The target was cysteine-rich DPF motif domain-containing protein 1.

Target sequence: MDSSKEPEPTGEFKCQLCGLTAPYTYYGQKPPNTHSIVILEDSYVMKDPFTPDKEKFLILGSLCSLCRRAVCVGAECSLFYTKRFCLPCVNENLQAFPLEIQEDMDKRKPQSKCLTRKKKDSRT

Starting nanobody, numbered sequentially along the chain: EVQLVESGGGLVQPGRSLTLSCAASGFPVSKSYMGWYRQAPGKQRELVAAILLNTLTYADSVKGRFTISRDNAKNSIYLQMNSLRPEDTALYYCAAYLLPTKRFYWGQGTQVTVSS

Here is the predicted structure of the unmutated complex.
């Protein structure tokens, strides 16, 4: 943060899959103080604390386009394909995604540590 | 208690490579904004590389030559420095910004000297 009080219309972002918790300063597609930057979807962002450049920001995450769960951009929690999808929703709808993503999901699945409802725990 | 311990610095010839390591304790690197800074004598400290989740950031002067990486199992980050130049001579610091607490932590630094 710079030394002045930036507007804080915001709060705390929490990833509902991995539990990452971070302060966000903006939610939307056009973070303030940026030159012509438009994020592809409404996202939770924070200022980059490592740089004095006030135009720098970091994307924390967004809402899953299917289940609306807040998820971070970490590769173990979500991916972006035209919109953000949490990995559980990608797995439940795998045929709707390009083969490239299907193959990527096959490479990932042994390491899913988030305790999410993957297909509702063997019901039925 | 938070600690950052850098290692891997040394004296190398131009064009050679080094790998810096930063072992973190007291917090998980996987949920933190981690980075490498450097400071040459008489100059301001500058960001070299940083990593948060899937986002990697590099200073323009090191793009294509340096690679930051993270090993969550070892709770460590690394800086692979290839094609080193005399201008890369500096004290390299590991830095962490803990997202929940919004606090910066710094290591003591490891010296990298690139000269003939």
């Amino acid at each position: 943060m710079d030394s002045s009080k930036e507007p804080e219309p915001t709060g705390e972002f929490k990833c509902q899959l991995c539990g990452l918790t971070a302060p966000y300063t903006y939610y939307g597609q056009k973070p303030p103080n940026t030159h012509s930057i438009v994020i592809l979807e409404d996202s939770y962002v924070m200022k980059d604390p490592f740089t004095p450049d006030k135009e720098k920001f970091l994307i924390l995450g967004s809402l899953c386009s299917l289940c609306r769960r807040a998820v971070c951009v970490g590769a173990e929690c979500s991916l972006f394909y035209t919109k953000r999808f949490c990995l559980p929703c990608v797995n439940e709808n795998l045929q709707a995604f390009p083969l490239e993503i299907q193959e990527d999901m096959d490479k990932r699945k042994p390491q899913s540590k988030c305790l999410t409802r993957k297909k509702k725990d063997s019901r039925t | 208690e938070v600690q950052l311990v850098e290692s891997g610095g040394g004296l190398v010839q131009p064009g050679r490579s080094l790998t810096l390591s930063c072992a973190a304790s007291g917090f998980p690197v996987s949920k933190s904004y981690m980075g490498w800074y450097r400071q040459a004598p008489g100059k301001q400290r500058e960001l070299v590389a940083a990593i948060l989740l899937n986002t990697l950031t590099y200073a323009d002067s090191v793009k294509g030559r340096f690679t930051i990486s993270r090993d969550n199992a070892k709770n460590s980050i690394y800086l692979q420095m290839n094609s080193l130049r005399p201008e890369d001579t500096a004290l390299y610091y590991c830095a962490a910004y803990l997202l929940p607490t919004k606090r910066f932590y710094w290591g003591q630094g490891t010296q990298v000297t690139v000269s003939s």

None of these binders was made or assayed; all structures and binding effects were computed predictions.

## Design 1: G35M

The G35M variant was predicted to lose much of its affinity for the target. In the starting nanobody, Gly35 of CDR1 only grazed target Phe50, a ring already surrounded by binder residues including Tyr33, Tyr37 and Tyr97. The mutant could not be placed reliably on the target, so its contacts were unknown. Glycine has no side chain, and methionine probably took up space that the ring needed. The starting design remained the incumbent, the best design so far.

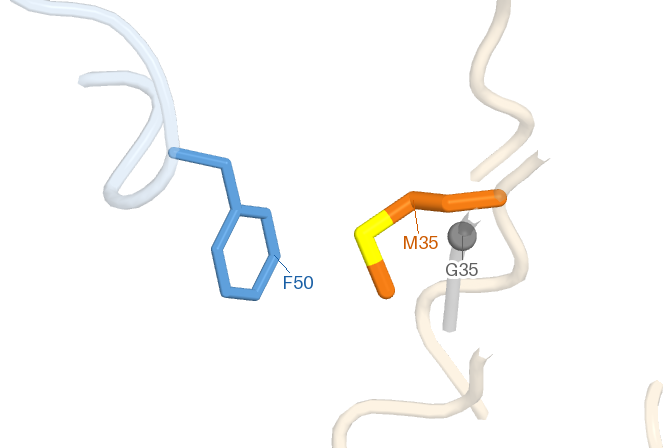
G35M beside target Phe50, with the old side chain in gray, the new one in orange and the target in blue. The close-ups each come from a single predicted structure, whose polar contacts are dashed; the text goes by what most predictions agree on, which may be fewer bonds.

## Design 2: L99I

All told, the L99I variant was computed to bind more weakly than the incumbent, and it was set aside. Leu99 in CDR3 had rested against a hydrophobic patch formed by target Leu20, Ala22 and Met46. No dependable complex emerged with isoleucine. The two side chains are equal in size, but isoleucine branches closer to the backbone, which suggested that shape mattered here as well as hydrophobicity.

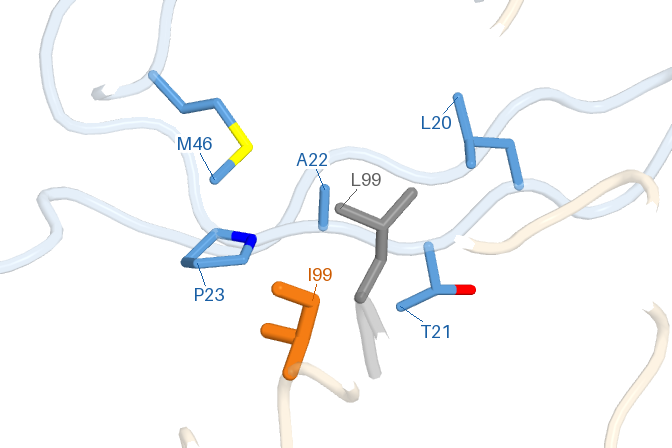
L99I with target Leu20, Thr21, Ala22, Pro23 and Met46.

## Design 3: Y97R

For Y97R, predicted binding deteriorated sharply relative to the incumbent, which was kept. The ring of Tyr97, in CDR3, had lain against target Pro49 and Phe50, whereas the arginine variant had no well-defined binding position. Aromatic rings pair well with both proline and phenylalanine, and a flexible, charged side chain was presumably a poor substitute on this nonpolar surface.

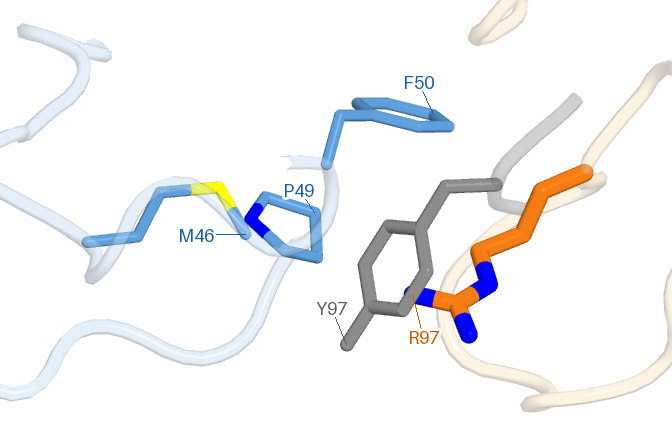
Y97R with target Met46, Pro49 and Phe50.

## Design 4: L52K

Modelling suggested that L52K hindered recognition of the target, and the mutation was dropped. Leu52 in CDR2 had made a hydrophobic contact with target Leu58. Where the lysine would lie was uncertain, but an amino group in the same place would probably have shed water without enough compensation for burying its charge.

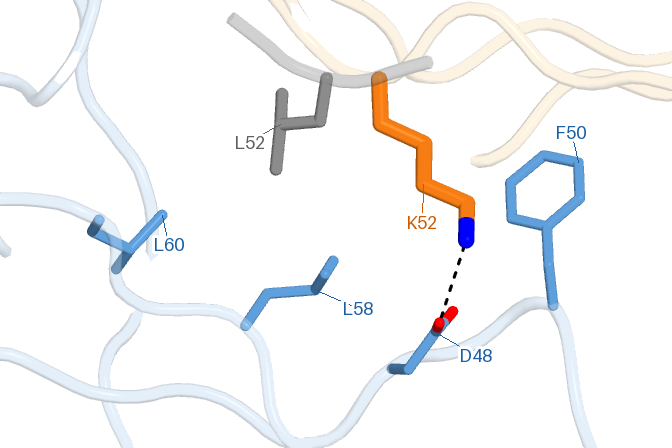
L52K with target Asp48, Phe50, Leu58 and Leu60.

## Design 5: K31N

The K31N variant was expected to bind less tightly than the incumbent. Lys31 in CDR1 had donated a hydrogen bond to the backbone of target Cys18, and the mutant gave no trustworthy structure for comparison. Asparagine can also donate hydrogen bonds, but it is shorter and lacks the hydrocarbon stem of lysine, so it may have fitted this surface less well. Lys31 was retained.

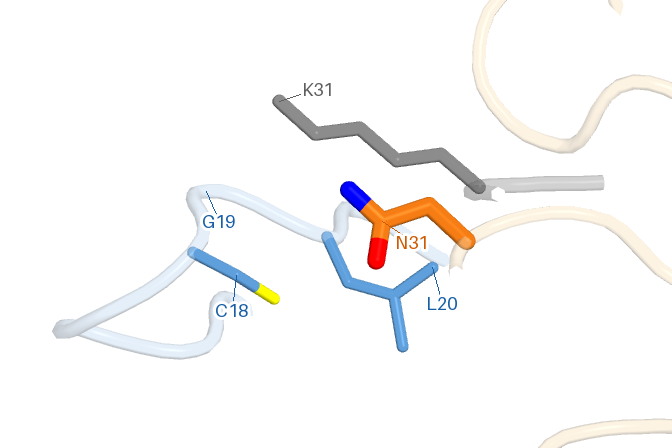
K31N with target Cys18, Gly19 and Leu20.

## Design 6: K102Y

K102Y appeared to impair modelled binding and was not carried forward. Lys102 in CDR3 had leaned on target Pro23. Although tyrosine often stacks well on proline, this variant settled into no convincing arrangement with the target. A rigid ring may have been harder to accommodate than the flexible lysine, or the lost charge may have mattered.

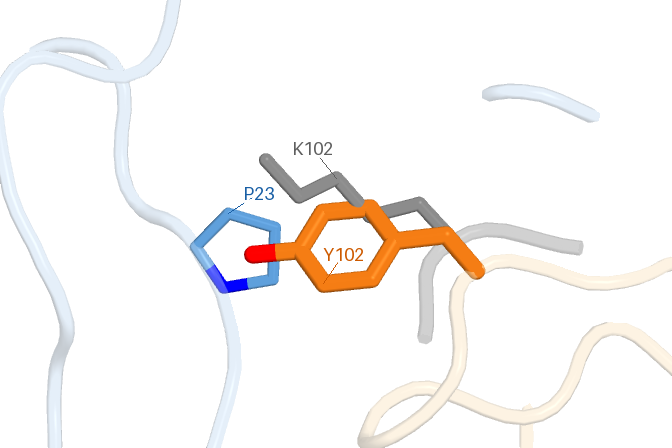
K102Y beside target Pro23.

## Design 7: K102I

The K102I variant was predicted to lose affinity, leaving the incumbent in place. Whether isoleucine preserved the CDR3 contact with target Pro23 could not be judged, because the complex was too uncertain. Since an aliphatic replacement had now fallen short alongside an aromatic one, ring bulk alone seemed an unlikely explanation for the preference for lysine.

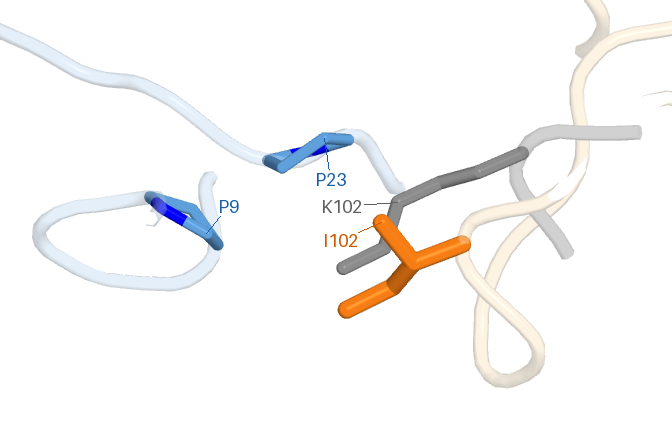
K102I with target Pro9 and Pro23.

## Design 8: Y97I

On balance, the Y97I variant was computed to bind more weakly, and Tyr97 stayed. The mutation removed the CDR3 ring that had met target Pro49 and Phe50, and no reliable contacts could be assigned to its replacement. The penalty was smaller than with arginine, suggesting that nonpolar character supplied part of what this site required and that the broad, flat shape of tyrosine supplied more.

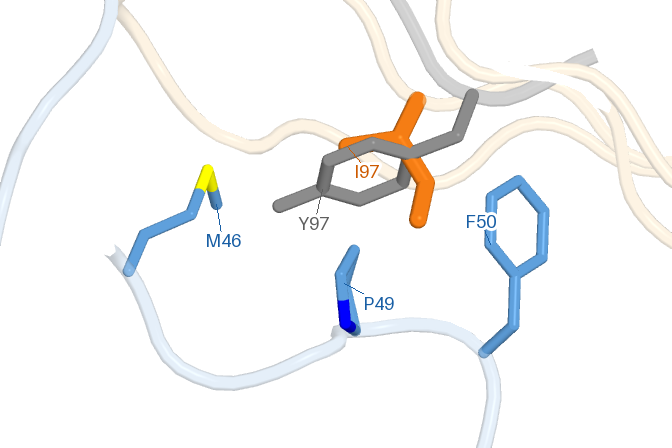
Y97I with target Met46, Pro49 and Phe50.

## Design 9: F104M

With F104M, predicted binding improved relative to the incumbent. Phe104 in CDR3 had touched both Pro49 and Phe50 of the target, whereas Met104 touched only Phe50, so the contacts alone did not explain the gain. Possibly a slimmer, nonaromatic side chain let the target ring sit more comfortably among the surrounding binder residues. The F104M variant became the incumbent.

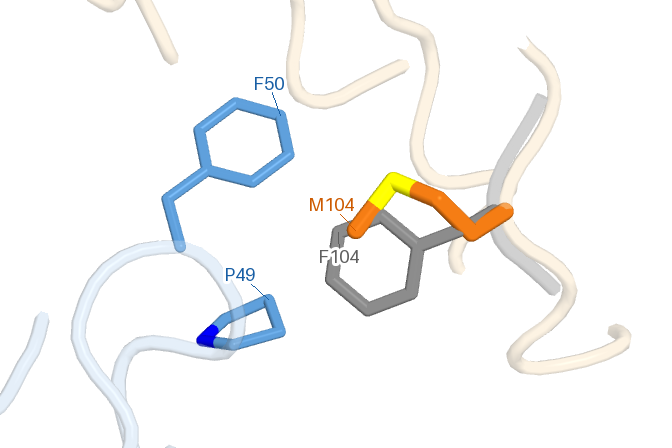
F104M with target Pro49 and Phe50.

## Design 10: M104I

The model suggested that M104I had little effect on recognition of the target. Isoleucine lay against target Phe50 just as methionine had. This CDR3 position therefore seemed to accept a medium-sized hydrophobic side chain whether branched or not, with no special need for sulfur. As the mutation offered no advantage, Met104 was kept.

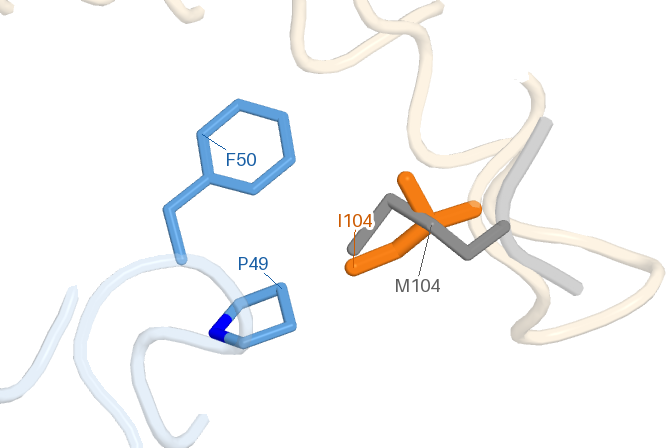
M104I with target Pro49 and Phe50.

## Design 11: T55Q

The T55Q variant was expected to bind more tightly than the incumbent. Thr55 in CDR2 had scarcely reached target Leu58. The longer glutamine packed against Leu58 and Ile59 in a target strand and formed a hydrogen bond to the Ile59 backbone, which plausibly accounted for the gain.

Other contacts shifted too. Binder Asn54 gave up its packing on target Gly74 and a hydrogen bond to the Ala75 backbone, and settled against Val73, while binder Pro100 gained a contact with target Thr21. The new incumbent carried F104M/T55Q.

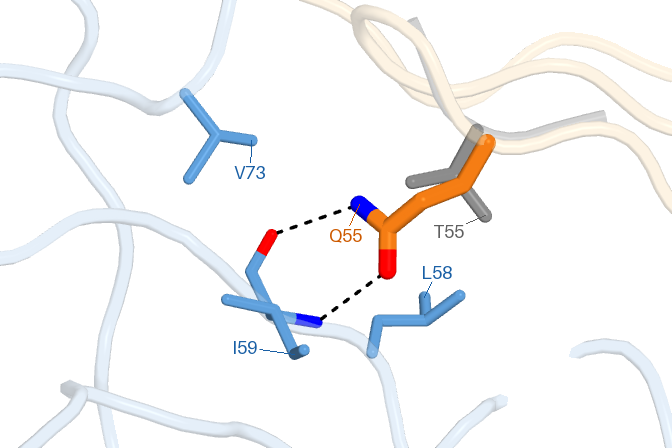
T55Q with target Leu58, Ile59 and Val73.

## Design 12: K102L

K102L appeared to weaken computed binding, and it was rejected. Leucine contacted target Pro23 from CDR3 just as lysine had, so no lost contact accounted for the result. One interpretation was that lysine could offer its stem to the proline while keeping a charged tip in water, a dual role that leucine could not play.

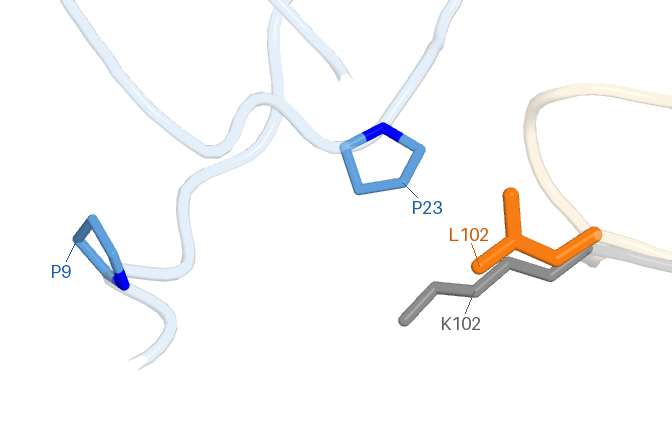
K102L with target Pro9 and Pro23.

## Design 13: K31L

The K31L variant was predicted to keep roughly the affinity of the incumbent. In that design, Lys31 of CDR1 hydrogen-bonded to the backbone of target Cys18 and packed against Cys18 and Leu20. Leucine preserved only the Leu20 contact. The hydrogen bond thus seemed dispensable when nonpolar packing was available, a reading consistent with the poorer showing of asparagine. The incumbent was unchanged.

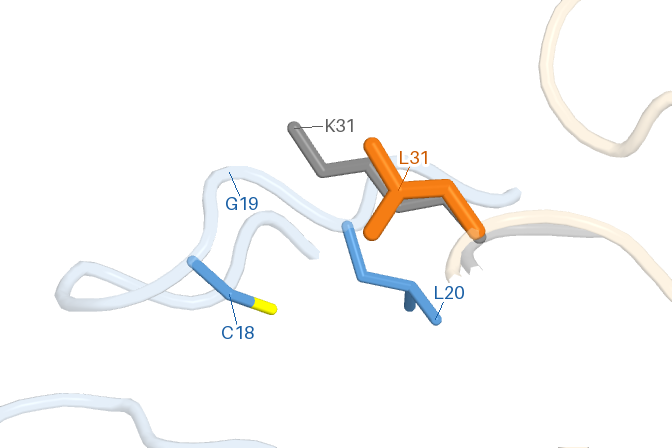
K31L with target Cys18, Gly19 and Leu20.

## Design 14: Q55L

Overall, the Q55L variant bound far more weakly in the model, and Gln55 was retained. Leucine in this CDR2 position still met target Leu58 and also reached Val73, but it lost both the packing and the backbone hydrogen bond with Ile59. Elsewhere, binder Leu53 parted from target Leu60, binder Pro100 left target Thr21, and binder Asn54 moved its packing from target Val73 to Gly74. The glutamine amide probably anchored the loop in a way that hydrocarbon could not.

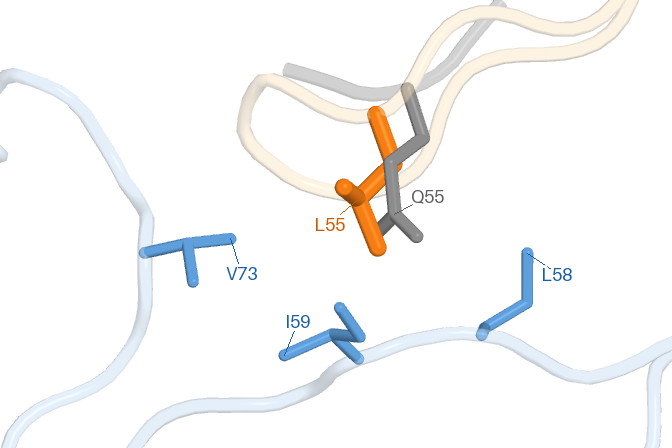
Q55L with target Leu58, Ile59 and Val73.

## Design 15: K102W

For K102W, predicted binding fell steeply relative to the incumbent, which stood. Lys102 had rested on target Pro23, but the tryptophan variant yielded no credible bound structure. The bulkiest replacement at this CDR3 position carried the heaviest penalty, so crowding may have added to the cost of removing a flexible, charged residue.

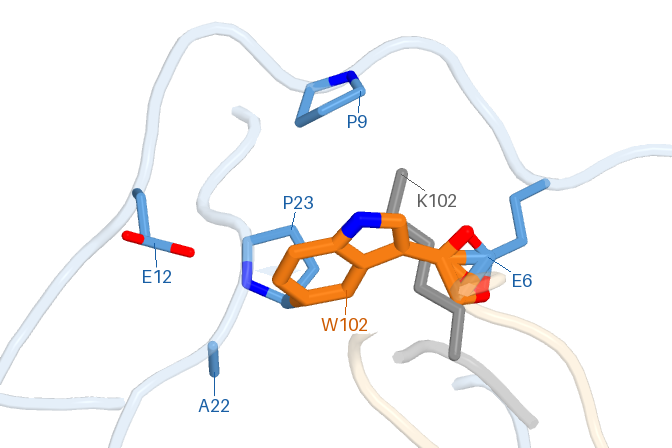
K102W with target Glu6, Pro9, Glu12, Ala22 and Pro23.

## Design 16: N54F

Modelling indicated that N54F severely hindered recognition, and the mutation was discarded. Asn54 in CDR2 had packed against Val73 in a target loop and hydrogen-bonded to its backbone. The placement of the mutant was unresolved. A phenylalanine side chain cannot form such a bond, and its ring may also have been too large for so close an approach to the target main chain.

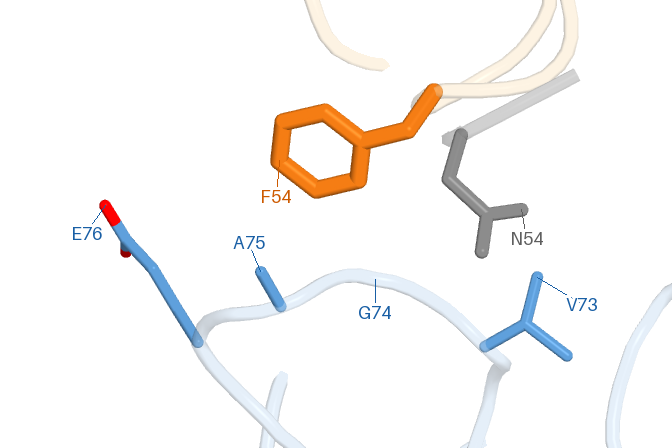
N54F with target Val73, Gly74, Ala75 and Glu76.

## Design 17: S30N

The S30N variant was expected to bind about as well as the incumbent. Ser30 in CDR1 only brushed target Leu20, and asparagine did no more. At the rim of the interface, one small polar residue could apparently stand in for another. Ser30 was left in place.

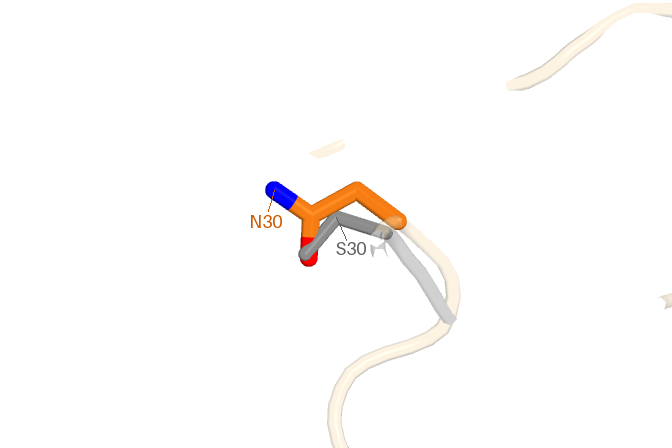
S30N, with no target residue near enough to be drawn.

## Design 18: Y97R

Y97R, now made in the F104M/T55Q background, appeared to impair predicted binding greatly and was not adopted. Arginine lay against target Pro49 and Phe50, as the CDR3 tyrosine had. However, binder Lys31, Leu53 and Asn54 lost their packing on target Leu20, Leu60 and Val73, respectively. A charge on this nonpolar patch may have unsettled the whole interface, even though the mutated residue kept the same neighbours.

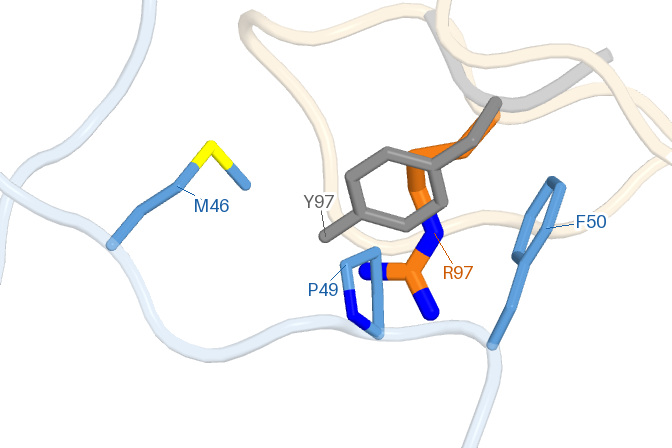
Y97R with target Met46, Pro49 and Phe50.

## The best design and the target's preferences

The best design of the series was F104M/T55Q, which was predicted to bind far better than the starting nanobody and had a confidently modelled interface.

Final sequence: EVQLVESGGGLVQPGRSLTLSCAASGFPVSKSYMGWYRQAPGKQRELVAAILLNQLTYADSVKGRFTISRDNAKNSIYLQMNSLRPEDTALYYCAAYLLPTKRMYWGQGTQVTVSS

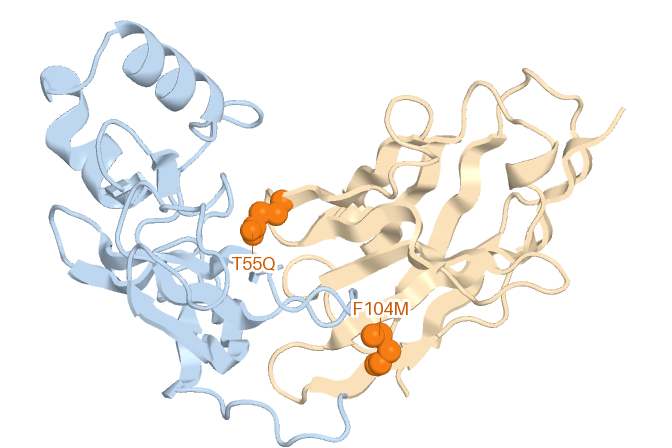
The final complex, with the target in pale blue, the binder in pale orange and the side chains of Gln55 and Met104 as orange spheres.

The predictions favored a binder that enclosed target Phe50 in a largely nonpolar pocket, built from Tyr33, Tyr37, Leu47, Ala50, Tyr97 and Met104. Among the residues compared, they preferred glycine at position 35, the tyrosine ring at 97 and a medium-sized hydrophobic side chain, methionine or isoleucine, at 104. Nearby, leucine suited binder position 52, against target Leu58, and position 99, against target Leu20, Ala22 and Met46.

Where the target offered its backbone to CDR2, the predictions favored amide side chains: Asn54 for target Val73 and Gln55 for target Ile59. Lysine was preferred at binder position 102, beside target Pro23, while position 31 accepted lysine or leucine and position 30 serine or asparagine. The changes to avoid, on these predictions, were bulk at 35, positive charge at 52 or 97, isoleucine at 97 or 99, a short polar residue at 31, and hydrophobic or aromatic replacements at 54, 55 and 102.